Minibinder substitutions against an RNA polymerase sigma-70 factor

The target is an RNA polymerase sigma-70 factor from Eubacteriales Family XII. Incertae Sedis, possibly a single domain of it.

Target sequence: MKKDIIDMVYKKYYRDVYLYIYSLCKNHHETEILVSDTFFKAILSLEGCEVHLKYWLLRVGKNLWQDSLKKKPQLSIEDDYIDQGKGPLEQLILNETQRTVYESIVGLSNPYKEILIHYYFNGFSLKEIAEMKKVSPGAARTLLYRARIKLMAELQEEEIDGF

Starting binder sequence: MSEFSPKLQAFIRFILLARKNFGSEEEFRKALVEFMVGEDDDFTKEDAEEFFKKHGLLDEDDDD

The predicted pose of the binder on its target:
Amino acid sequence: MKKDIIDMVYKKYYRDVYLYIYSLCKNHHETEILVSDTFFKAILSLEGCEVHLKYWLLRVGKNLWQDSLKKKPQLSIEDDYIDQGKGPLEQLILNETQRTVYESIVGLSNPYKEILIHYYFNGFSLKEIAEMKKVSPGAARTLLYRARIKLMAELQEEEIDGF
Amino acid sequence: MSEFSPKLQAFIRFILLARKNFGSEEEFRKALVEFMVGEDDDFTKEDAEEFFKKHGLLDEDDDD
């Protein structure tokens, strides 16, 4: 019974967790390690999680990523190397235009990157994002508006094909 | 088969249309607010007008 729930949680949220953590570390190998550790740690703590399982998973993943920064320099030259559709991203994002948009989002600074990932790839509502960030719904709407402006400016220097 | 967010699909369509139809950042910003009105049932035209005022997209304030 618990094994069935664990497998269901992994299958249900693997994409969300991978895309969020990749946006943070921008390295496929490191992301796979952090994703695995995220699900292991979240499963061990599942009895204490009661509000929003997806949000809990993303918090655990972000904390693990932050912890990994304390142990070594994390600036990877591979972040500047264009993601050529290697493995996980190609499988998780099949629409080529959506993948280009995702990669452009990953290039933005926080907090713009984070709200766009939460809204478009993690599936949170503006109300849920406002709760997560402890701001008013109006403040979350303003942040999303500004993030979209930044994203469009970034995309004007990119070619989006496949219409 | 992967499932993509309808929100992202709608926004991509908006971007593609905006690129073809608008040449200035001001036009894009106004269109984006209108897109947000259609996207969110809780974001009314009245809310959009206050949003425009609050972010300097309409010059209605004499008081700074």

All structures and effects on binding here are computed predictions, plausible at best, and none has been measured.

Variant 1. Q9→H, in the binder's first helix, scores level with the reference, meaning the best design so far, here the starting binder. Glutamine only grazes target Q98, whereas the histidine ring lies against target F163. Binder I12 also reaches F163 while binder L16 leaves it, so contact with this terminal residue seems mostly to be redistributed.

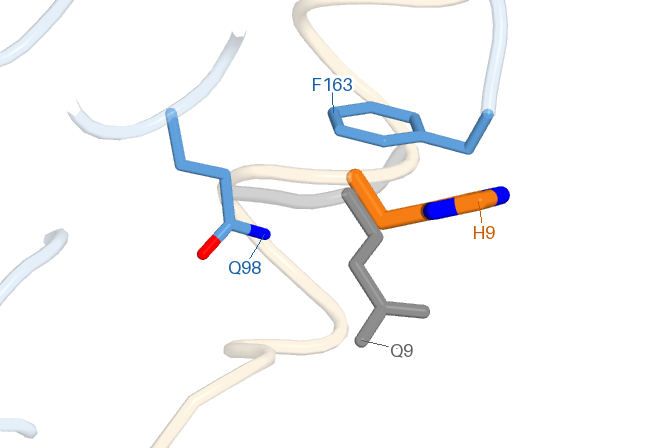
Q9→H with target Q98 and F163, showing the old side chain in gray, the new one in orange and target residues in blue. The close-ups each come from a single predicted structure, whose polar contacts are dashed; only those that persist from model to model count as bonds in the text.

Variant 2. K7→R, also in helix 1, is predicted to be tolerated, with no gain. Lysine rests against target Y119 and Y120 and hydrogen-bonds to the backbone of target F124. Arginine keeps all of this and adds a bond to the Y119 backbone. Either long, positive side chain appears adequate, and the reference keeps lysine.

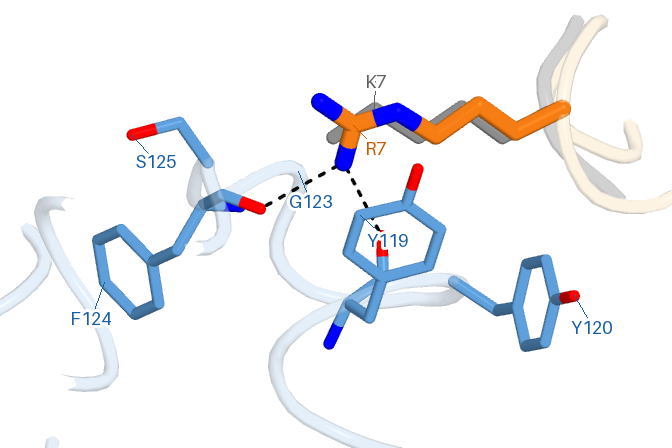
K7→R with target Y119, Y120 and F124.

Variant 3. P6→E + Q9→E comes out even in the prediction. Binder position 6, early in helix 1, has no lasting target contact as either proline or glutamate. Binder E9 and I12 meet target F163, while binder F4 loses target N95. The added negative charge finds no salt-bridge partner on the target, which may be why little changes.

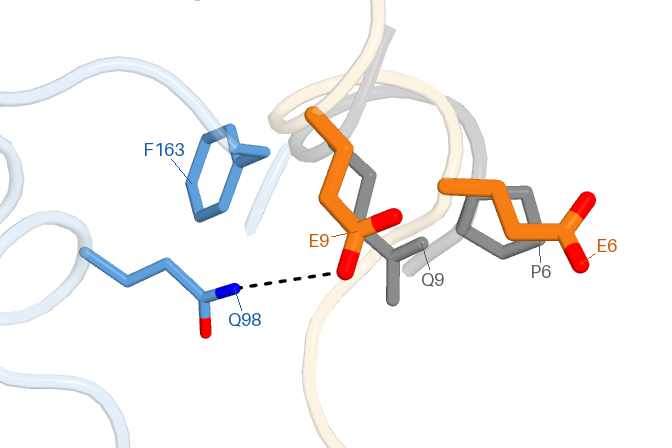
P6→E + Q9→E with target Q98 and F163.

Variant 4. Q9→E alone is neither superior nor inferior by the score. The faint contact of glutamine with target Q98 disappears, and this time glutamate forms no steady contact in its place. Binder F4 again loses target N95. Since E9 scores similarly with and without touching target F163, that contact probably matters little.

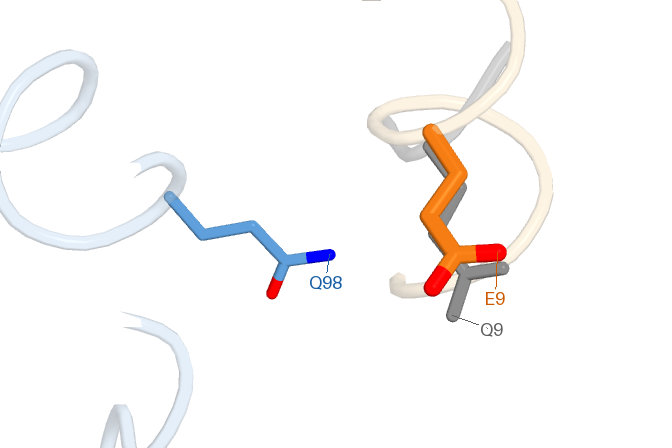
Q9→E with target Q98.

Variant 5. Q9→R + H55→N performs on a par with the reference in silico. Binder R9 leans on target F163. In helix 3, histidine only brushes target T142 and R146, whereas asparagine hydrogen-bonds to T142. Binder F4 gains target T97 and F163, and binder I12 loses target Q98. A new hydrogen bond at the rim may do little more than replace one with water.

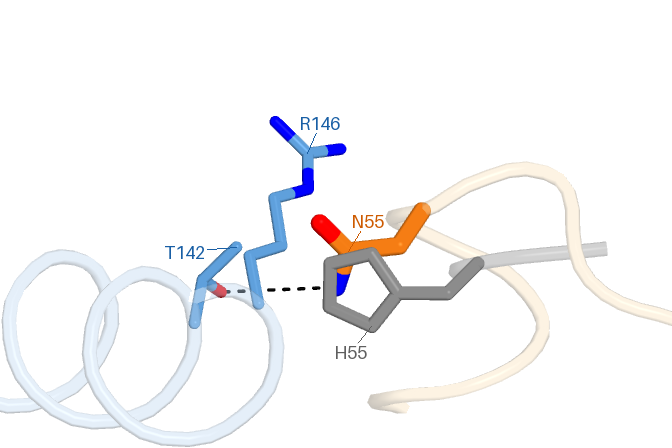
H55→N with target T142 and R146.

Variant 6. L8→S, in helix 1, is predicted to be tolerated but brings no advantage. Leucine sits against target Q98, Y120 and F121. The small, polar serine keeps only Y120 and hydrogen-bonds to its backbone. The binder settles into a different position: its F4 reaches target F121 and its D40 bonds to target Y119, while its K7 loses the bond to target F124. This rearrangement may offset the lost hydrophobic surface.

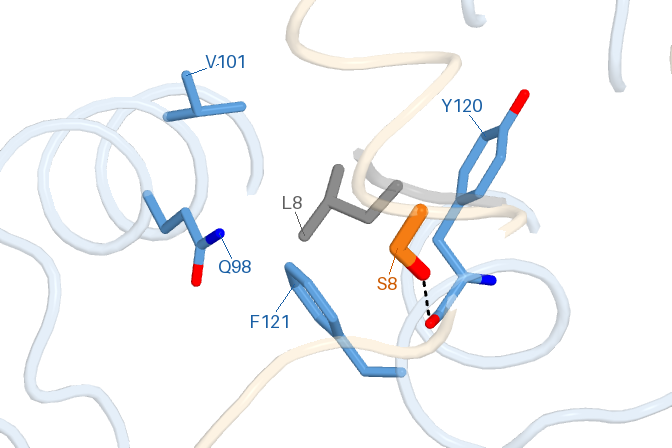
L8→S with target Q98, V101, Y120 and F121.

Variant 7. E3→Q, in the binder's N-terminal loop, leaves the score essentially unchanged. Glutamate has only a glancing contact with target R15. The neutral glutamine lies against target L94 and forms a backbone hydrogen bond with target Q98. Binder Q9 and I12 pick up target F163 as binder L16 drops it, and I12 loses Q98. These exchanges apparently balance out.

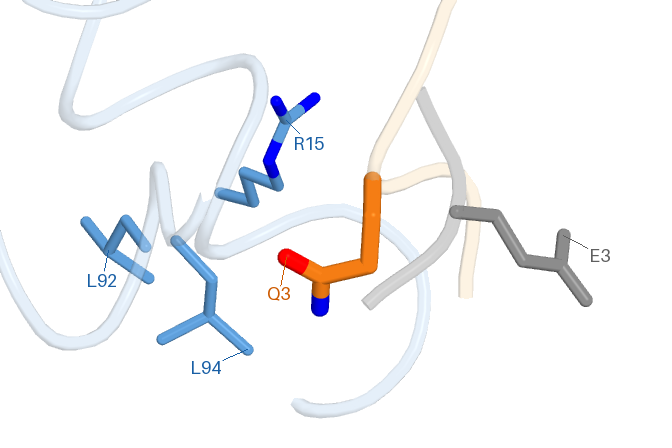
E3→Q with target R15, L92 and L94.

Variant 8. L32→D + V33→F, in helix 2, scores far below the reference. Binder L32 normally nestles against target Y145, R148 and I149, with binder V33 also on Y145. The variant cannot be placed reliably on the target, so its contacts are unknown. Aspartate would put a charge into a largely nonpolar contact and phenylalanine could crowd Y145, but neither substitution can be blamed individually.

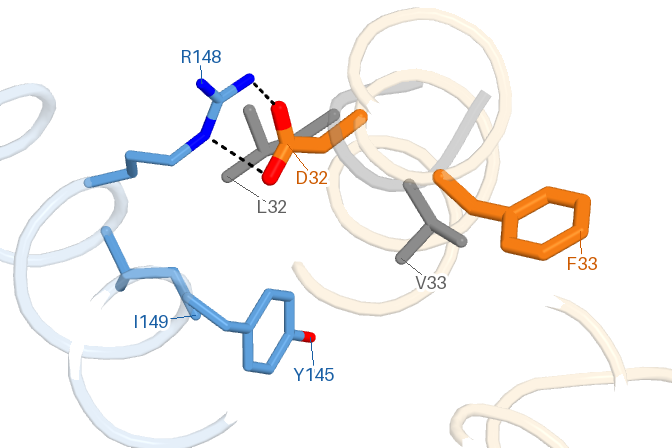
L32→D + V33→F with target Y145, R148 and I149.

Variant 9. K7→R + H55→E comes out neither ahead nor behind in the prediction. Binder R7 again lies along target Y119 and Y120 and bonds to the backbone of Y119 and F124. Binder E55 stays as distant from target T142 and R146 as histidine is. Despite the opposite charges, it forms no salt bridge with R146, consistent with a peripheral role for position 55.

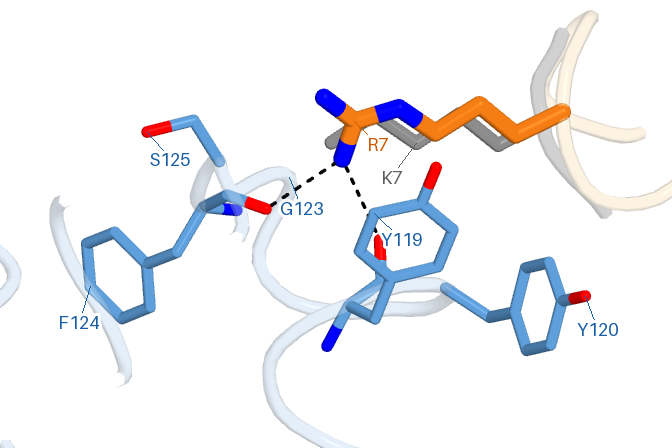
K7→R with target Y119, Y120 and F124.

Variant 10. S2→Q scores about the same as the reference. At the tip of the binder's N-terminal loop, both residues merely skim target R15, so the longer polar side chain adds no real contact. Further along, binder I12 trades target Q98 for F163.

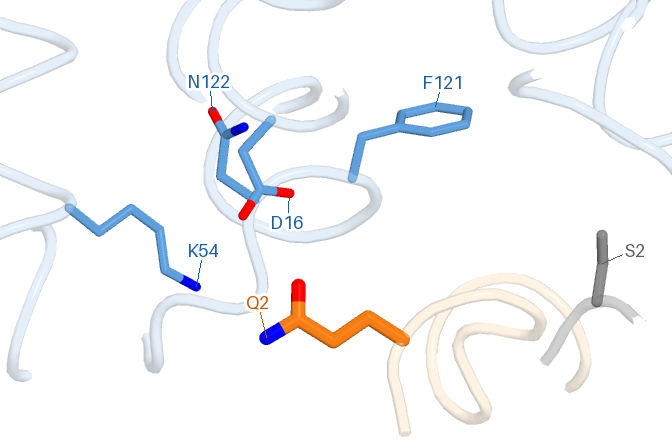
S2→Q, with the old binder laid onto the new pose, shown with target D16, K54, F121 and N122.

Variant 11. R19→K, in helix 1, is predicted to be tolerated without improving the design. Arginine lies against target M152 and I160 and hydrogen-bonds to the backbone of target L155 and E158. Lysine retains only M152 and the L155 bond. A long, positive side chain reaching the end of this target helix may be enough, even without arginine's broader head group.

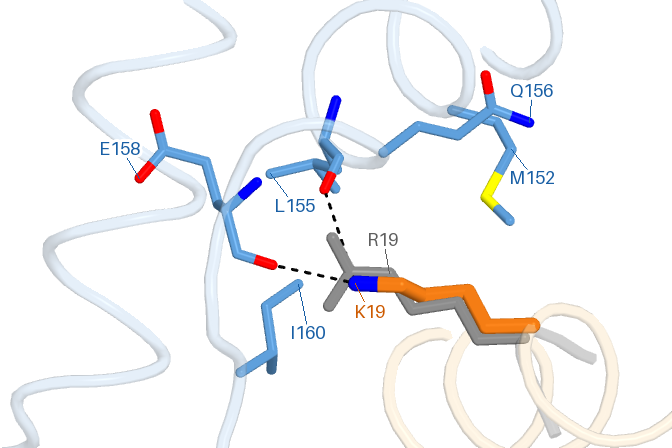
R19→K with target M152, L155, E158 and I160.

Variant 12. S2→I + F4→M, both in the N-terminal loop, matches the reference in silico. Binder F4 spans target I93, L94, N95 and Q98, while the slimmer methionine keeps only N95 and Q98. Binder I2 now covers L94, where serine only skims target R15. One hydrophobic contact plausibly stands in for another, so the reference is still the starting binder.

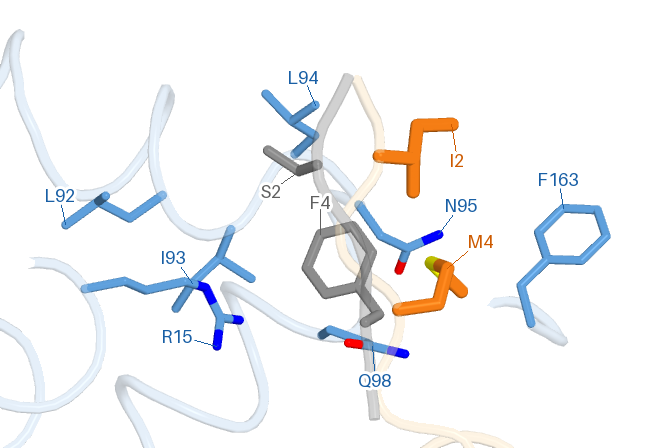
S2→I + F4→M with target R15, I93, L94, N95 and Q98.

Variant 13. I12→V + L32→F underperforms in silico. Isoleucine in helix 1 contacts target T97, Q98 and V101, and the shorter valine leaves them all for F163. Phenylalanine in helix 2 keeps leucine's partners, target Y145, R148 and I149, but is bulkier. The binder moves, and the hydrogen bonds from its K7 to target F124 and its E39 to target Y119 are lost. Too little volume at 12, too much at 32, or both could be responsible.

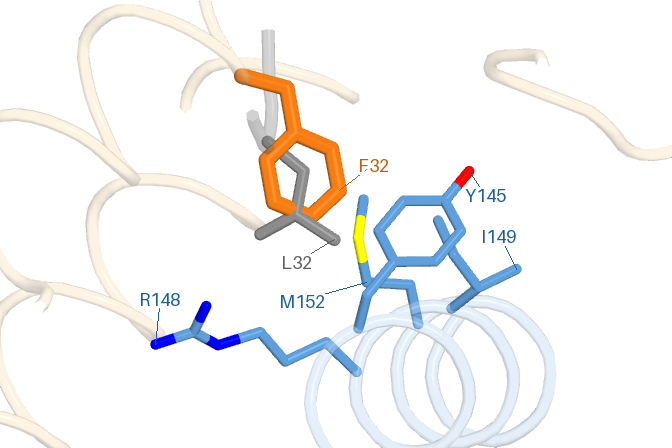
L32→F with target Y145, R148, I149 and M152.

Variant 14. F52→L, in helix 3, comes out ahead in the prediction. Neither residue has a steady contact with the target, so the contacts do not explain the gain. The smaller hydrophobic side chain might let the binder's own helices fit together better, but that is conjecture. This variant becomes the reference, and L52 is carried forward.

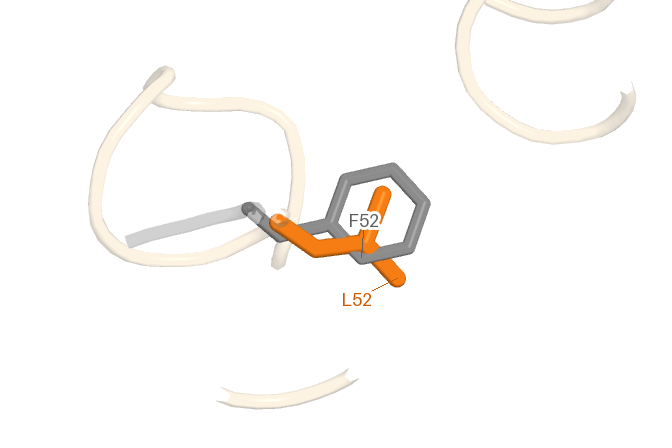
F52→L, with no target residue close enough to be drawn.

Variant 15. F4→Y + R29→Q scores level with the new reference and is not kept. In that reference, binder F4 touches target I93, N95 and Q98, and tyrosine retains N95 and Q98. In helix 2, glutamine lies against target I149 just as arginine does, suggesting that this contact relies on the side chain's carbon stem more than on its charge.

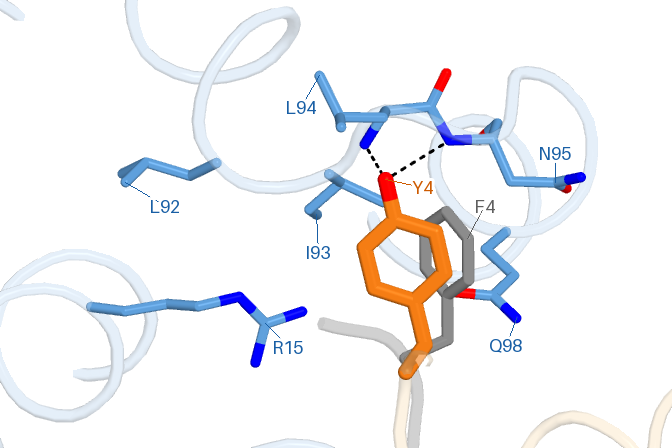
F4→Y with target I93, N95 and Q98.

Variant 16. V33→E + E39→D, both in helix 2, is predicted to be severely damaging. Binder V33 rests on target Y145, while binder E39 touches and hydrogen-bonds to target Y119 and forms a salt bridge with target R148. The variant has no dependable binding arrangement. A charge beside the Y145 ring may be unfavorable, and the shorter aspartate may fall short of glutamate's partners, but these effects cannot be separated.

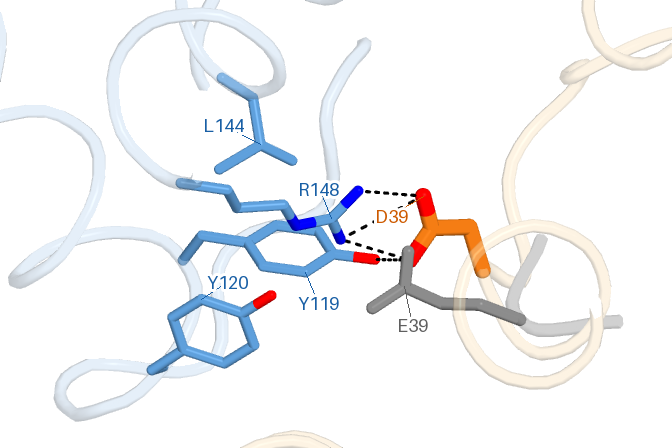
E39→D with target Y119, Y120 and R148.

Variant 17. F4→Y + F28→R is superior by the score. Binder Y4 keeps target I93 and Q98 and exchanges N95 for R15. In helix 2, F28 lies against target I149 and M152, whereas arginine only grazes M152 and Q156. Binder D40 gains a salt bridge with target R148 as binder E39 loses its own, and binder D41 gains a backbone hydrogen bond with target R141. The bonds from binder K7 to target F124 and from E39 to target Y119 disappear. The rearranged polar contacts may contribute, but neither substitution is tested alone, and Y4 brings no gain alongside Q29 in variant 15. Both Y4 and R28 enter the reference.

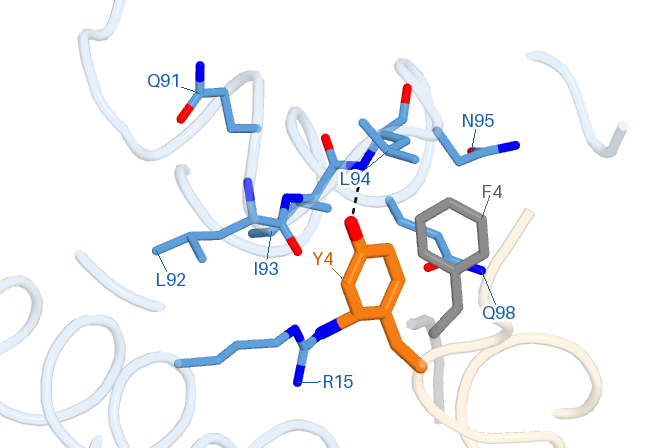
F4→Y with target R15, I93, N95 and Q98.

Variant 18. K7→T + L8→I falls far behind in the prediction. In the reference, binder K7 lies along target Y119 and Y120, and binder L8 contacts target Q98, Y120 and F121. No trustworthy placement emerges for the variant. Threonine lacks the reach of lysine or arginine, and both new residues branch at the beta carbon, which can strain a helix. Serine is tolerated at position 8 in variant 6, so losing leucine is unlikely to be the whole explanation.

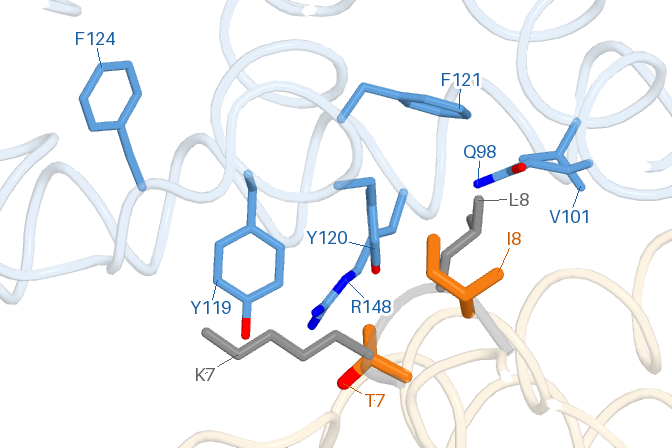
K7→T + L8→I with target Q98, Y119, Y120 and F121.

The best design overall is variant 17, which carries F4→Y + F28→R + F52→L. It scores far above the starting binder, and its interface is predicted with confidence.

Final binder sequence: MSEYSPKLQAFIRFILLARKNFGSEEERRKALVEFMVGEDDDFTKEDAEEFLKKHGLLDEDDDD

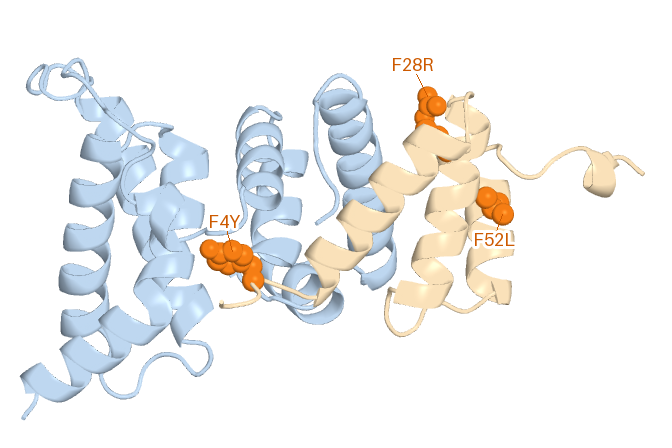
The whole final complex, with the target in pale blue, the binder in pale orange and the side chains that differ from the start as orange spheres.

The predictions favor a binder with hydrophobic side chains on two main patches of this target. In helix 1, binder L8, F11 and I12 cover the surface around target Q98, V101, Y120 and F121, with F11 and I15 extending to target M152. Binder L32, V33, M36 and F51 surround target Y145. Of these, positions 11, 15, 36 and 51 are never varied, so their role is inferred from contacts alone.

Around those patches, the predictions favor long, positive side chains at binder positions 7 and 19, beside target Y119 and Y120 and near the L155 backbone. They also favor an acidic residue within reach of target R141 and R148, a role D40 fills in the final design. Leucine is preferred to phenylalanine at 52, and tyrosine at 4 is favored together with arginine at 28. Positions 2, 3, 6, 9, 29 and 55 accept the substitutions tried, and extra contacts there bring no predicted gain.

The changes to avoid are all seen in pairs: introducing a charge at 32 or 33 along with a second change in helix 2, shrinking 12 while enlarging 32, and placing beta-branched residues at both 7 and 8. The predictions favor keeping these central side chains close to their starting size and chemistry.